The target was a rhodanese domain-containing protein from Ponticaulis sp. The site spanned several helices and loops, where hydrophobic patches lay among charged side chains.

Target sequence: MLAFINQNETRTLQMKRITAPLILSALTFCGIANAEGIRTPDEVVAHMVEGVDHVDNAYVQERMKANPDLLLLDVRTVPEFKAGRIEGATNVPRGVVEFRMADGNYSSDQEIIVTCSMGYRAADVTKTLEEMGYTNVRAHRGTRSWQEAELPFDPPPAEDDE

Starting minibinder, 90 residues: DELEYKYYLYLSLISYAFRDVGYNALEILSEFKKLYNQYDKFKTYSEMISFIVDYLSKKGYKIAKKVLLNYVVANHEELYNKYKDDFKDI

Structure prediction before any mutation:
């Protein structure tokens, strides 16, 4: 029930910070929130991407060519994926990643590159997959970057593809 | 498809909210098994967010509805703009 002593209270109270080193508090907090402990959209994103280096389009293209067993994991919603996707991507929406990957037959050393629209969900999912024991996971900068580079982006088949 | 958007947003919010309050992947998977089929009882996304916050509150965790709204703005911007009135009570 109370898994963490004062965790929520601590997050709220520490927004008024001291210039001292963050060594003691770094393990339980993700930066400093605004006056009410409420993260802005930019701060939500900063928290999601923390500690993750994104790979660019060229990296993804090279890995797709070099490894036919690469799992290019698109964690966008199904409607986003149906509207268009990187060819060869497998759609596992972010909200079901823990379930679908636990229920799947992937080995822990499966090469996985996670993508989404802007790379934010991809970064968060990369951390989740690493926590689950996957050892070869990378986050892509996103399908927007792919489209801006005018790389192949295959919409689903026409409306006849139910 | 509006129902499909509702389902995937609901699960996206659960994954984010539970991780934000400190759940690990196995704990989230366990909660997912209890919650996954409850997405269709909400008339608005405000009700959906309120449900998630209240669920966590009953388990002793505190997360602001505004944080979940800001997650939607950052990660589901097109949905937010299309259904903005559904979030108006946040």
């Amino acid at each position: 029930m109370l898994a963490f002593i004062n965790q929520n209270e601590t997050r709220t109270l520490q927004m008024k910070r001291i210039t001292a080193p963050l060594i003691l508090s770094a393990l339980t907090f993700c930066g400093i929130a605004n006056a009410e402990g409420i993260r802005t959209p930019d701060e939500v994103v900063a928290h999601m991407v923390e500690g993750v280096d994104h790979v660019d389009n060229a990296y993804v293209q090279e890995r797709m060519k070099a490894n036919p067993d690469l799992l290019l994991l698109d964690v966008r919603t199904v409607p986003e994926f149906k509207a268009g996707r990187i060819e060869g991507a497998t759609n596992v929406p972010r909200g079901v990643v823990e379930f679908r990957m636990a229920d799947g037959n992937y080995s822990s050393d499966q090469e996985i590159i996670v993508t989404c629209s802007m790379g934010y969900r991809a970064a968060d999912v990369t951390k989740t997959l690493e926590e689950m024991g996957y050892t070869n996971v990378r986050a892509h900068r996103g399908t927007r970057s792919w489209q801006e580079a005018e790389l192949p982006f295959d919409p689903p088949p026409a409306e006849d593809d139910e | 498809d509006e129902l499909e958007y509702k389902y995937y947003l609901y699960l996206s919010l659960i994954s984010y909210a539970f991780r934000d309050v400190g759940y690990n992947a196995l704990e989230i998977l366990s909660e997912f098994k209890k919650l996954y089929n409850q997405y269709d009882k909400f008339k608005t996304y405000s009700e959906m967010i309120s449900f998630i916050v209240d669920y966590l509150s009953k388990k002793g965790y505190k997360i602001a509805k505004k944080v979940l709204l800001n997650y939607v703005v950052a990660n589901h911007e097109e949905l937010y703009n299309k259904y903005k009135d559904d979030f108006k009570d946040i």

All structures and binding effects here were model predictions, and experiments might show otherwise. The binder's first helix ran from target V78 and P79, past the R94–V96 loop, toward T128 and E131. Its second helix covered target E98 and F99, and its fourth lay along target I38–P41, V44 and M48. Each candidate was made from the incumbent, the best design up to that point, and compared with it.

The first candidate was S15->D/N24->K. Binder S15, in the first helix, had grazed target R94, G95 and E98, while loop residue N24 had only brushed target E131. The variant's predicted grip loosened sharply, and no reliable pose emerged. An aspartate may have been repelled by target E98, but the two mutations were not separated.

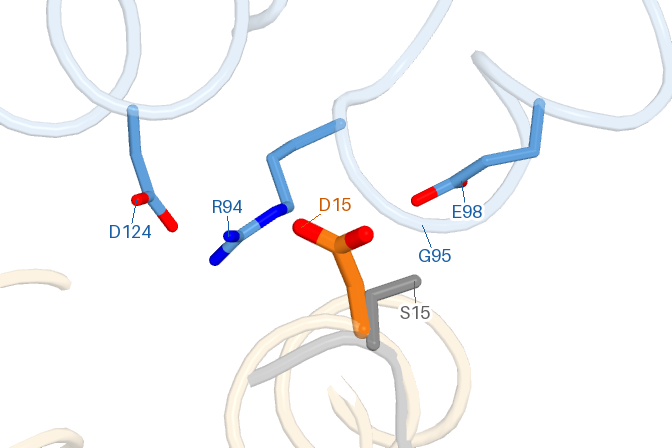
S15->D laid onto the incumbent's pose near target R94, G95, E98 and D124, with the old side chain gray, the new one orange and target residues blue. Dashes in these pictures mark polar contacts in a single prediction; a bond that most other predictions lack is treated as absent in the text.

R19->W/F32->W placed tryptophans in the first and second helices. Binder R19 had formed a hydrogen bond to target T128 and a salt bridge with E131, and binder F32 had rested against target V96 and F99. Together the mutations strongly disfavored modelled binding. The complex was left uncertain. Tryptophan could not replace the salt bridge, and its bulk may have been awkward at either position.

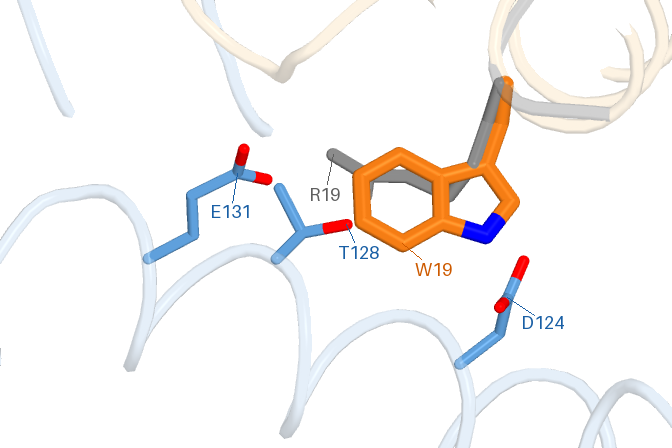
R19->W laid onto the incumbent's pose beside target D124, T128 and E131.

N75->D added a charge to the fourth helix, where the asparagine had touched target M48 and R121, with a backbone hydrogen bond to the latter. Relative to the incumbent, it weakened the predicted association. The aspartate kept those contacts and gained a salt bridge with R121, but the binder shifted. Binder Y8 traded target T77 for V96 and binder A25 reached target T128, while binder E4 and Y16 lost target K82 and V44, respectively. The rearrangement apparently cost more than the new ion pair returned.

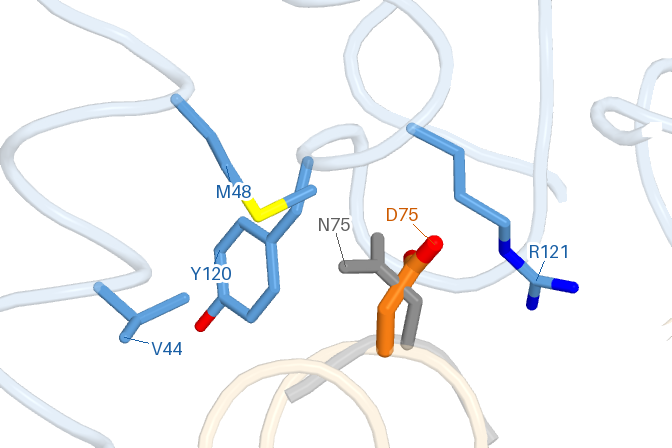
N75->D among target V44, M48, Y120 and R121.

Y5->E/V73->I altered two residues that had leaned on target prolines: Y5 in the first helix on P79, and V73 in the fourth on P41. The computed grip tightened, and this candidate became the incumbent. Both new side chains only skimmed their prolines, but hydrogen bonds appeared from binder S15 to target R94 and from binder D20 to target H47. The benefit may have come from better seating elsewhere, and neither mutation could be credited alone.

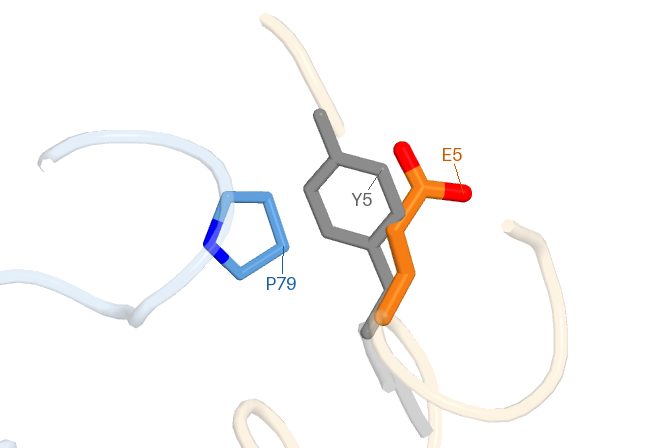
Y5->E next to target P79.

N70->K replaced a fourth-helix asparagine that had hydrogen-bonded to the backbone of target R39 and nestled against T40 and P41. The mutation was predicted to disfavor binding heavily. The binder could no longer be placed with confidence. A short amide probably suited this close approach to the backbone better than a long cation beside an arginine.

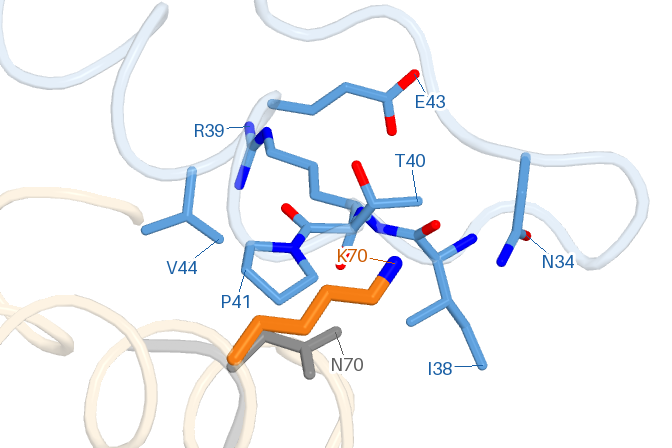
N70->K overlaid on the incumbent's pose along target I38, R39, T40 and P41.

S15->T added a methyl group to the binder serine that now touched and hydrogen-bonded to target R94. Compared with the incumbent, the modelled association was far weaker, with no trustworthy pose. Since threonine retained a hydroxyl, the likely trouble was its branched shape, which could crowd the target loop and is less comfortable in a helix.

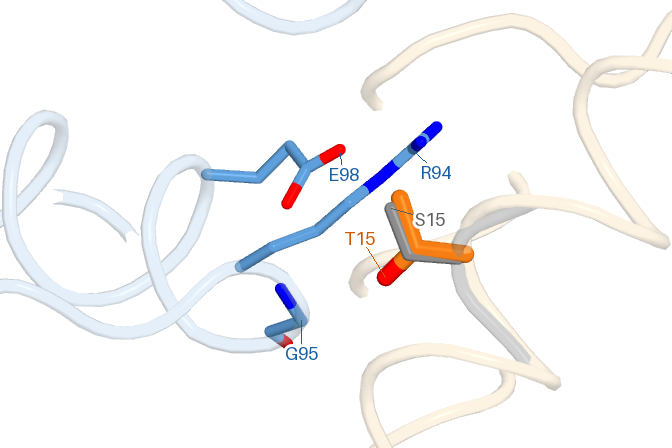
S15->T overlaid on the incumbent's pose near target R94, G95 and E98.

R19->N/A74->V shortened one side chain and enlarged another. Binder R19 had engaged target K127, T128 and E131, while A74 in the fourth helix had lightly met target P41, V45 and Y120. The expected grip became much looser, and the new contacts could not be established. Asparagine lacked the reach and charge to pair with target E131, although crowding by valine may also have contributed.

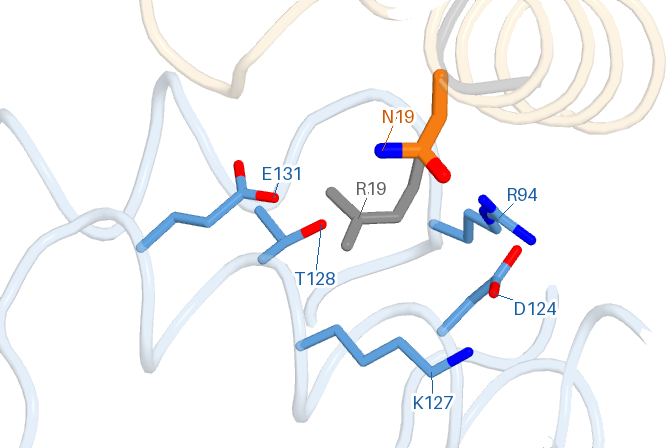
R19->N laid onto the incumbent's pose among target R94, D124, K127, T128 and E131.

In L11->F/E31->D, the first-helix leucine had grazed target R94, G95 and V96, and the second-helix glutamate had no lasting target partner. The pair strongly disfavored predicted binding and gave no dependable pose. The sparse original contacts did not explain so large a loss. A rigid ring might have crowded the loop, or aspartate might have destabilized its helix.

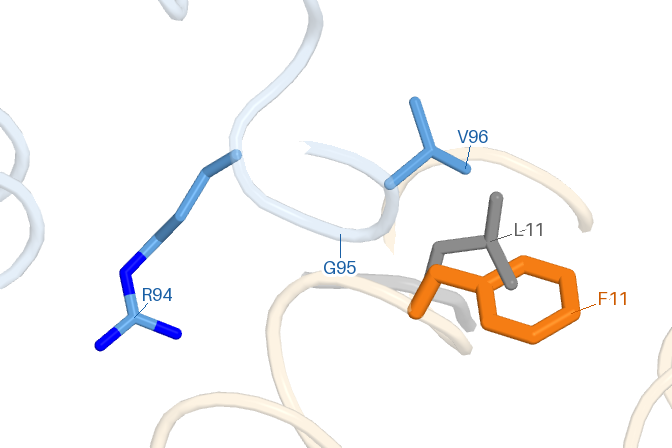
L11->F beside target R94, G95 and V96.

Y8->N/I73->E removed a first-helix ring that had spread across target T77, V78, P79 and P93, along with an isoleucine at the edge of target P41. Against the incumbent, the computed association weakened greatly, leaving the binder's position unclear. Losing the broad aromatic surface seemed the likelier cause, though it was not tested alone.

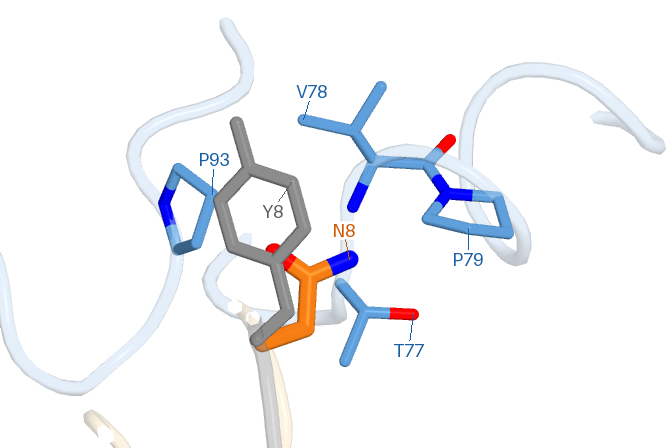
Y8->N overlaid on the incumbent's pose against target T77, V78, P79 and P93.

D20->T/F32->V introduced two small, branched side chains. Binder D20, in the first helix, had held a salt bridge with target R39 and a hydrogen bond to H47, and binder F32 had covered target V96. The predicted grip slackened severely, and no convincing complex formed. Loss of the charge pair, reduced packing and poorer helix formation were all plausible causes.

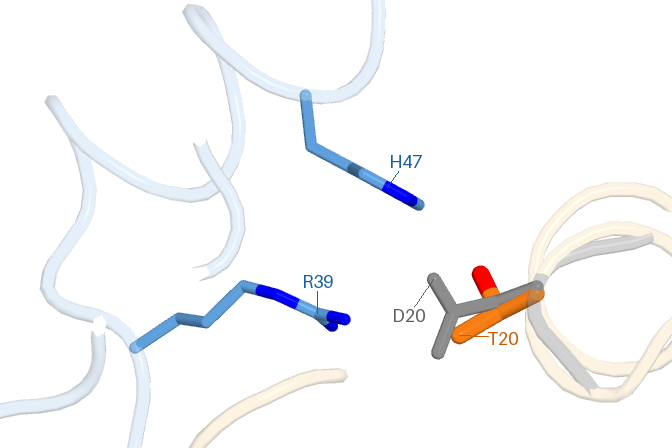
D20->T laid onto the incumbent's pose near target R39 and H47.

S15->D/Y71->L changed the serine bonded to target R94 and a fourth-helix tyrosine that had lain on target V44 and M48. In the model, these mutations greatly disfavored binding. No pose was reliable enough to interpret. Leucine may have underfilled the hydrophobic patch, and the result also fitted the idea that binder position 15 tolerated little beyond serine.

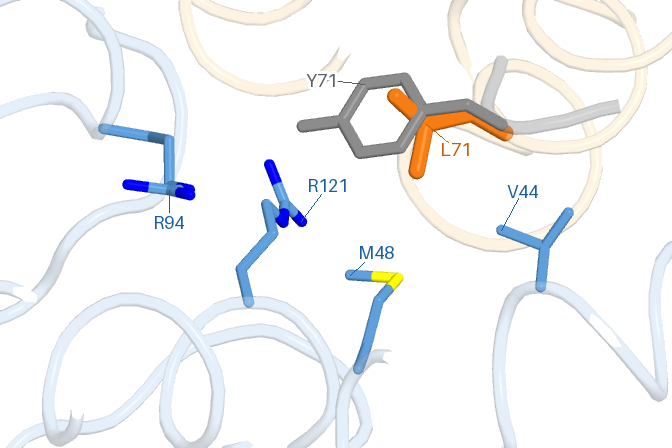
Y71->L among target V44, M48, R94 and R121.

S12->D put a carboxylate in the first helix, where serine had made only glancing contact with target R94 and R121. It strengthened the predicted association relative to the incumbent and was carried forward. The aspartate pressed against R94 and formed a salt bridge with R121, while binder R19 added packing on target T128. A negative charge probably suited this spot because two arginines were within reach.

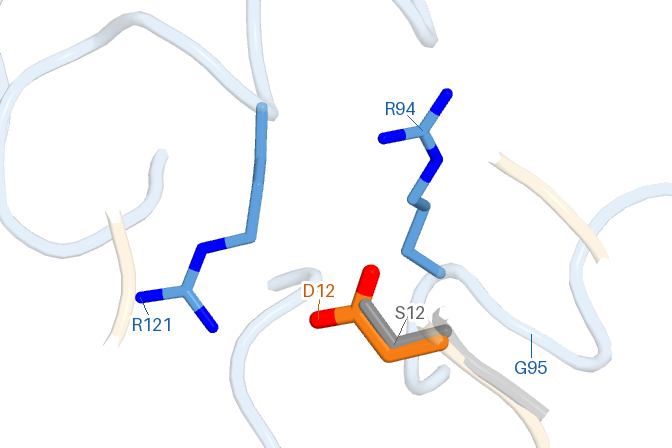
S12->D near target R94, G95 and R121.

Y16->D/D20->E altered neighboring turns of the first helix. Binder Y16 had sat on target V44 and M48, and binder D20 had bonded to target R39 and H47. The variant's modelled grip loosened drastically, and its placement was uncertain. Swapping an aromatic ring for a charge against a hydrophobic patch was a likely penalty, though this candidate did not isolate it.

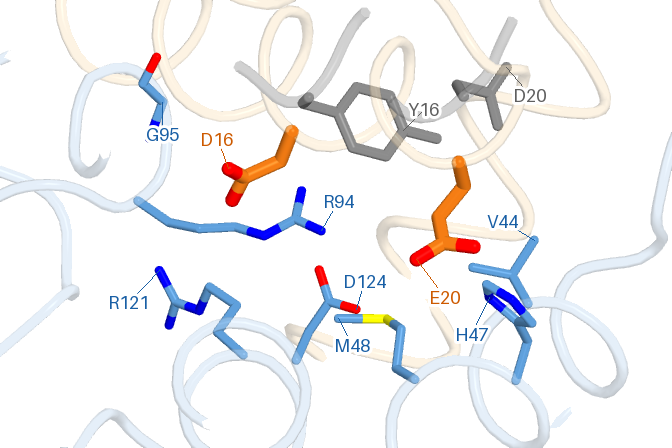
Y16->D/D20->E with target residues including V44, H47, M48, R94 and R121.

D20->E/F32->K lengthened the same acid facing target R39 and H47 and replaced the phenylalanine on target V96 and F99. The combination strongly favored predicted binding and became the incumbent. Binder E20 kept both of the aspartate's interactions. Binder K32 still lay against target F99, and it added a salt bridge with E98 and a hydrogen bond to the G95 backbone, despite the nearby positive charge of target R94. Lysine plausibly suited the spot by offering a hydrocarbon stem with a charged tip.

Elsewhere, binder S15 gained a hydrogen bond to target E98, binder A25 reached target T128, binder Y8 exchanged target T77 for V96, and binder E4 released target P79 and K82. The gain belonged to the pair, but the tolerance of E20 here pointed to Y16->D as the previous candidate's problem.

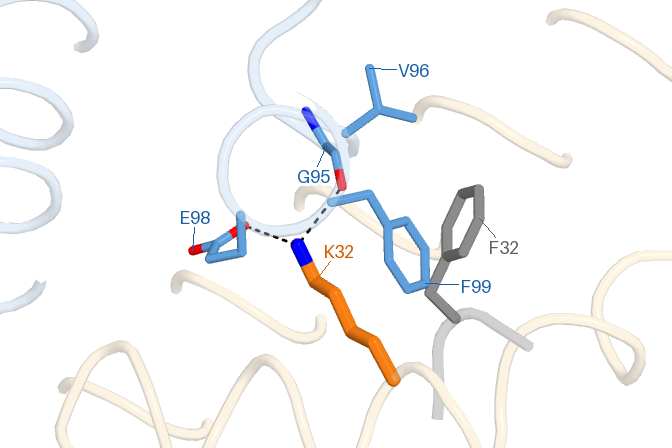
F32->K beside target G95, V96, E98 and F99.

Y36->I replaced a second-helix tyrosine resting on target F99. Relative to the incumbent, the computed association was essentially unchanged, and the mutation was not kept. Isoleucine maintained the contact, and binder K33 also reached F99, suggesting that this position did not need an aromatic ring.

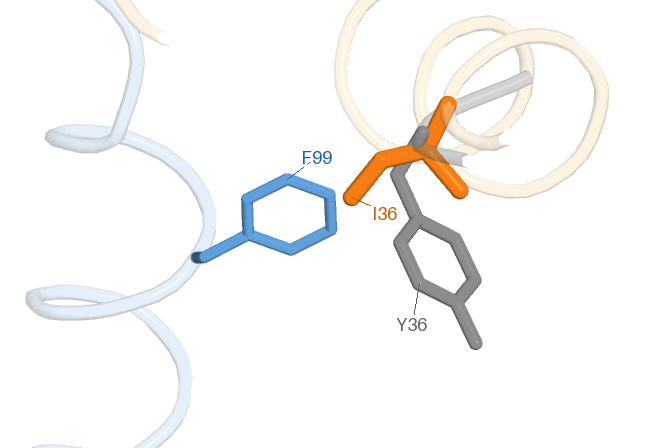
Y36->I next to target F99.

The best design overall carried Y5->E/S12->D/D20->E/F32->K/V73->I and was predicted to bind far better than the starting design, with a confidently modelled interface.

Final sequence: DELEEKYYLYLDLISYAFREVGYNALEILSEKKKLYNQYDKFKTYSEMISFIVDYLSKKGYKIAKKVLLNYVIANHEELYNKYKDDFKDI

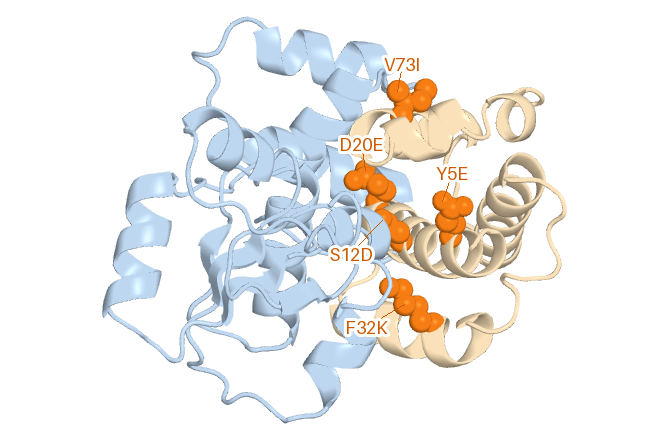
The final complex, with the target pale blue, the binder pale orange and side chains that differ from the start shown as orange spheres.

The predictions favored a binder that met the target's charged residues with well-placed polar partners. These were an acid at binder position 20 for target R39 and H47, arginine at 19 for target D124, T128 and E131, and, alongside E20, lysine at 32 for target G95, E98 and F99. Aspartate was favored at binder position 12 near target R94 and R121, although only its R94 contact persisted in the final complex. Close hydrogen bonds appeared to call for compact side chains, with binder S15 at target R94 and E98 and binder N70 at the target R39 backbone.

Around these, the favored designs kept aromatic cover: binder Y8 over target V78, P93 and V96, and binder Y16 and Y71 over the target's V44 and M48 patch. Binder position 36 accepted either tyrosine or isoleucine. The predictions argued directly against threonine at binder position 15, lysine at 70 and aspartate at 75, and, on the weaker evidence of paired mutations, against shrinking Y8, Y16 or Y71 or removing the charges at 19 and 20.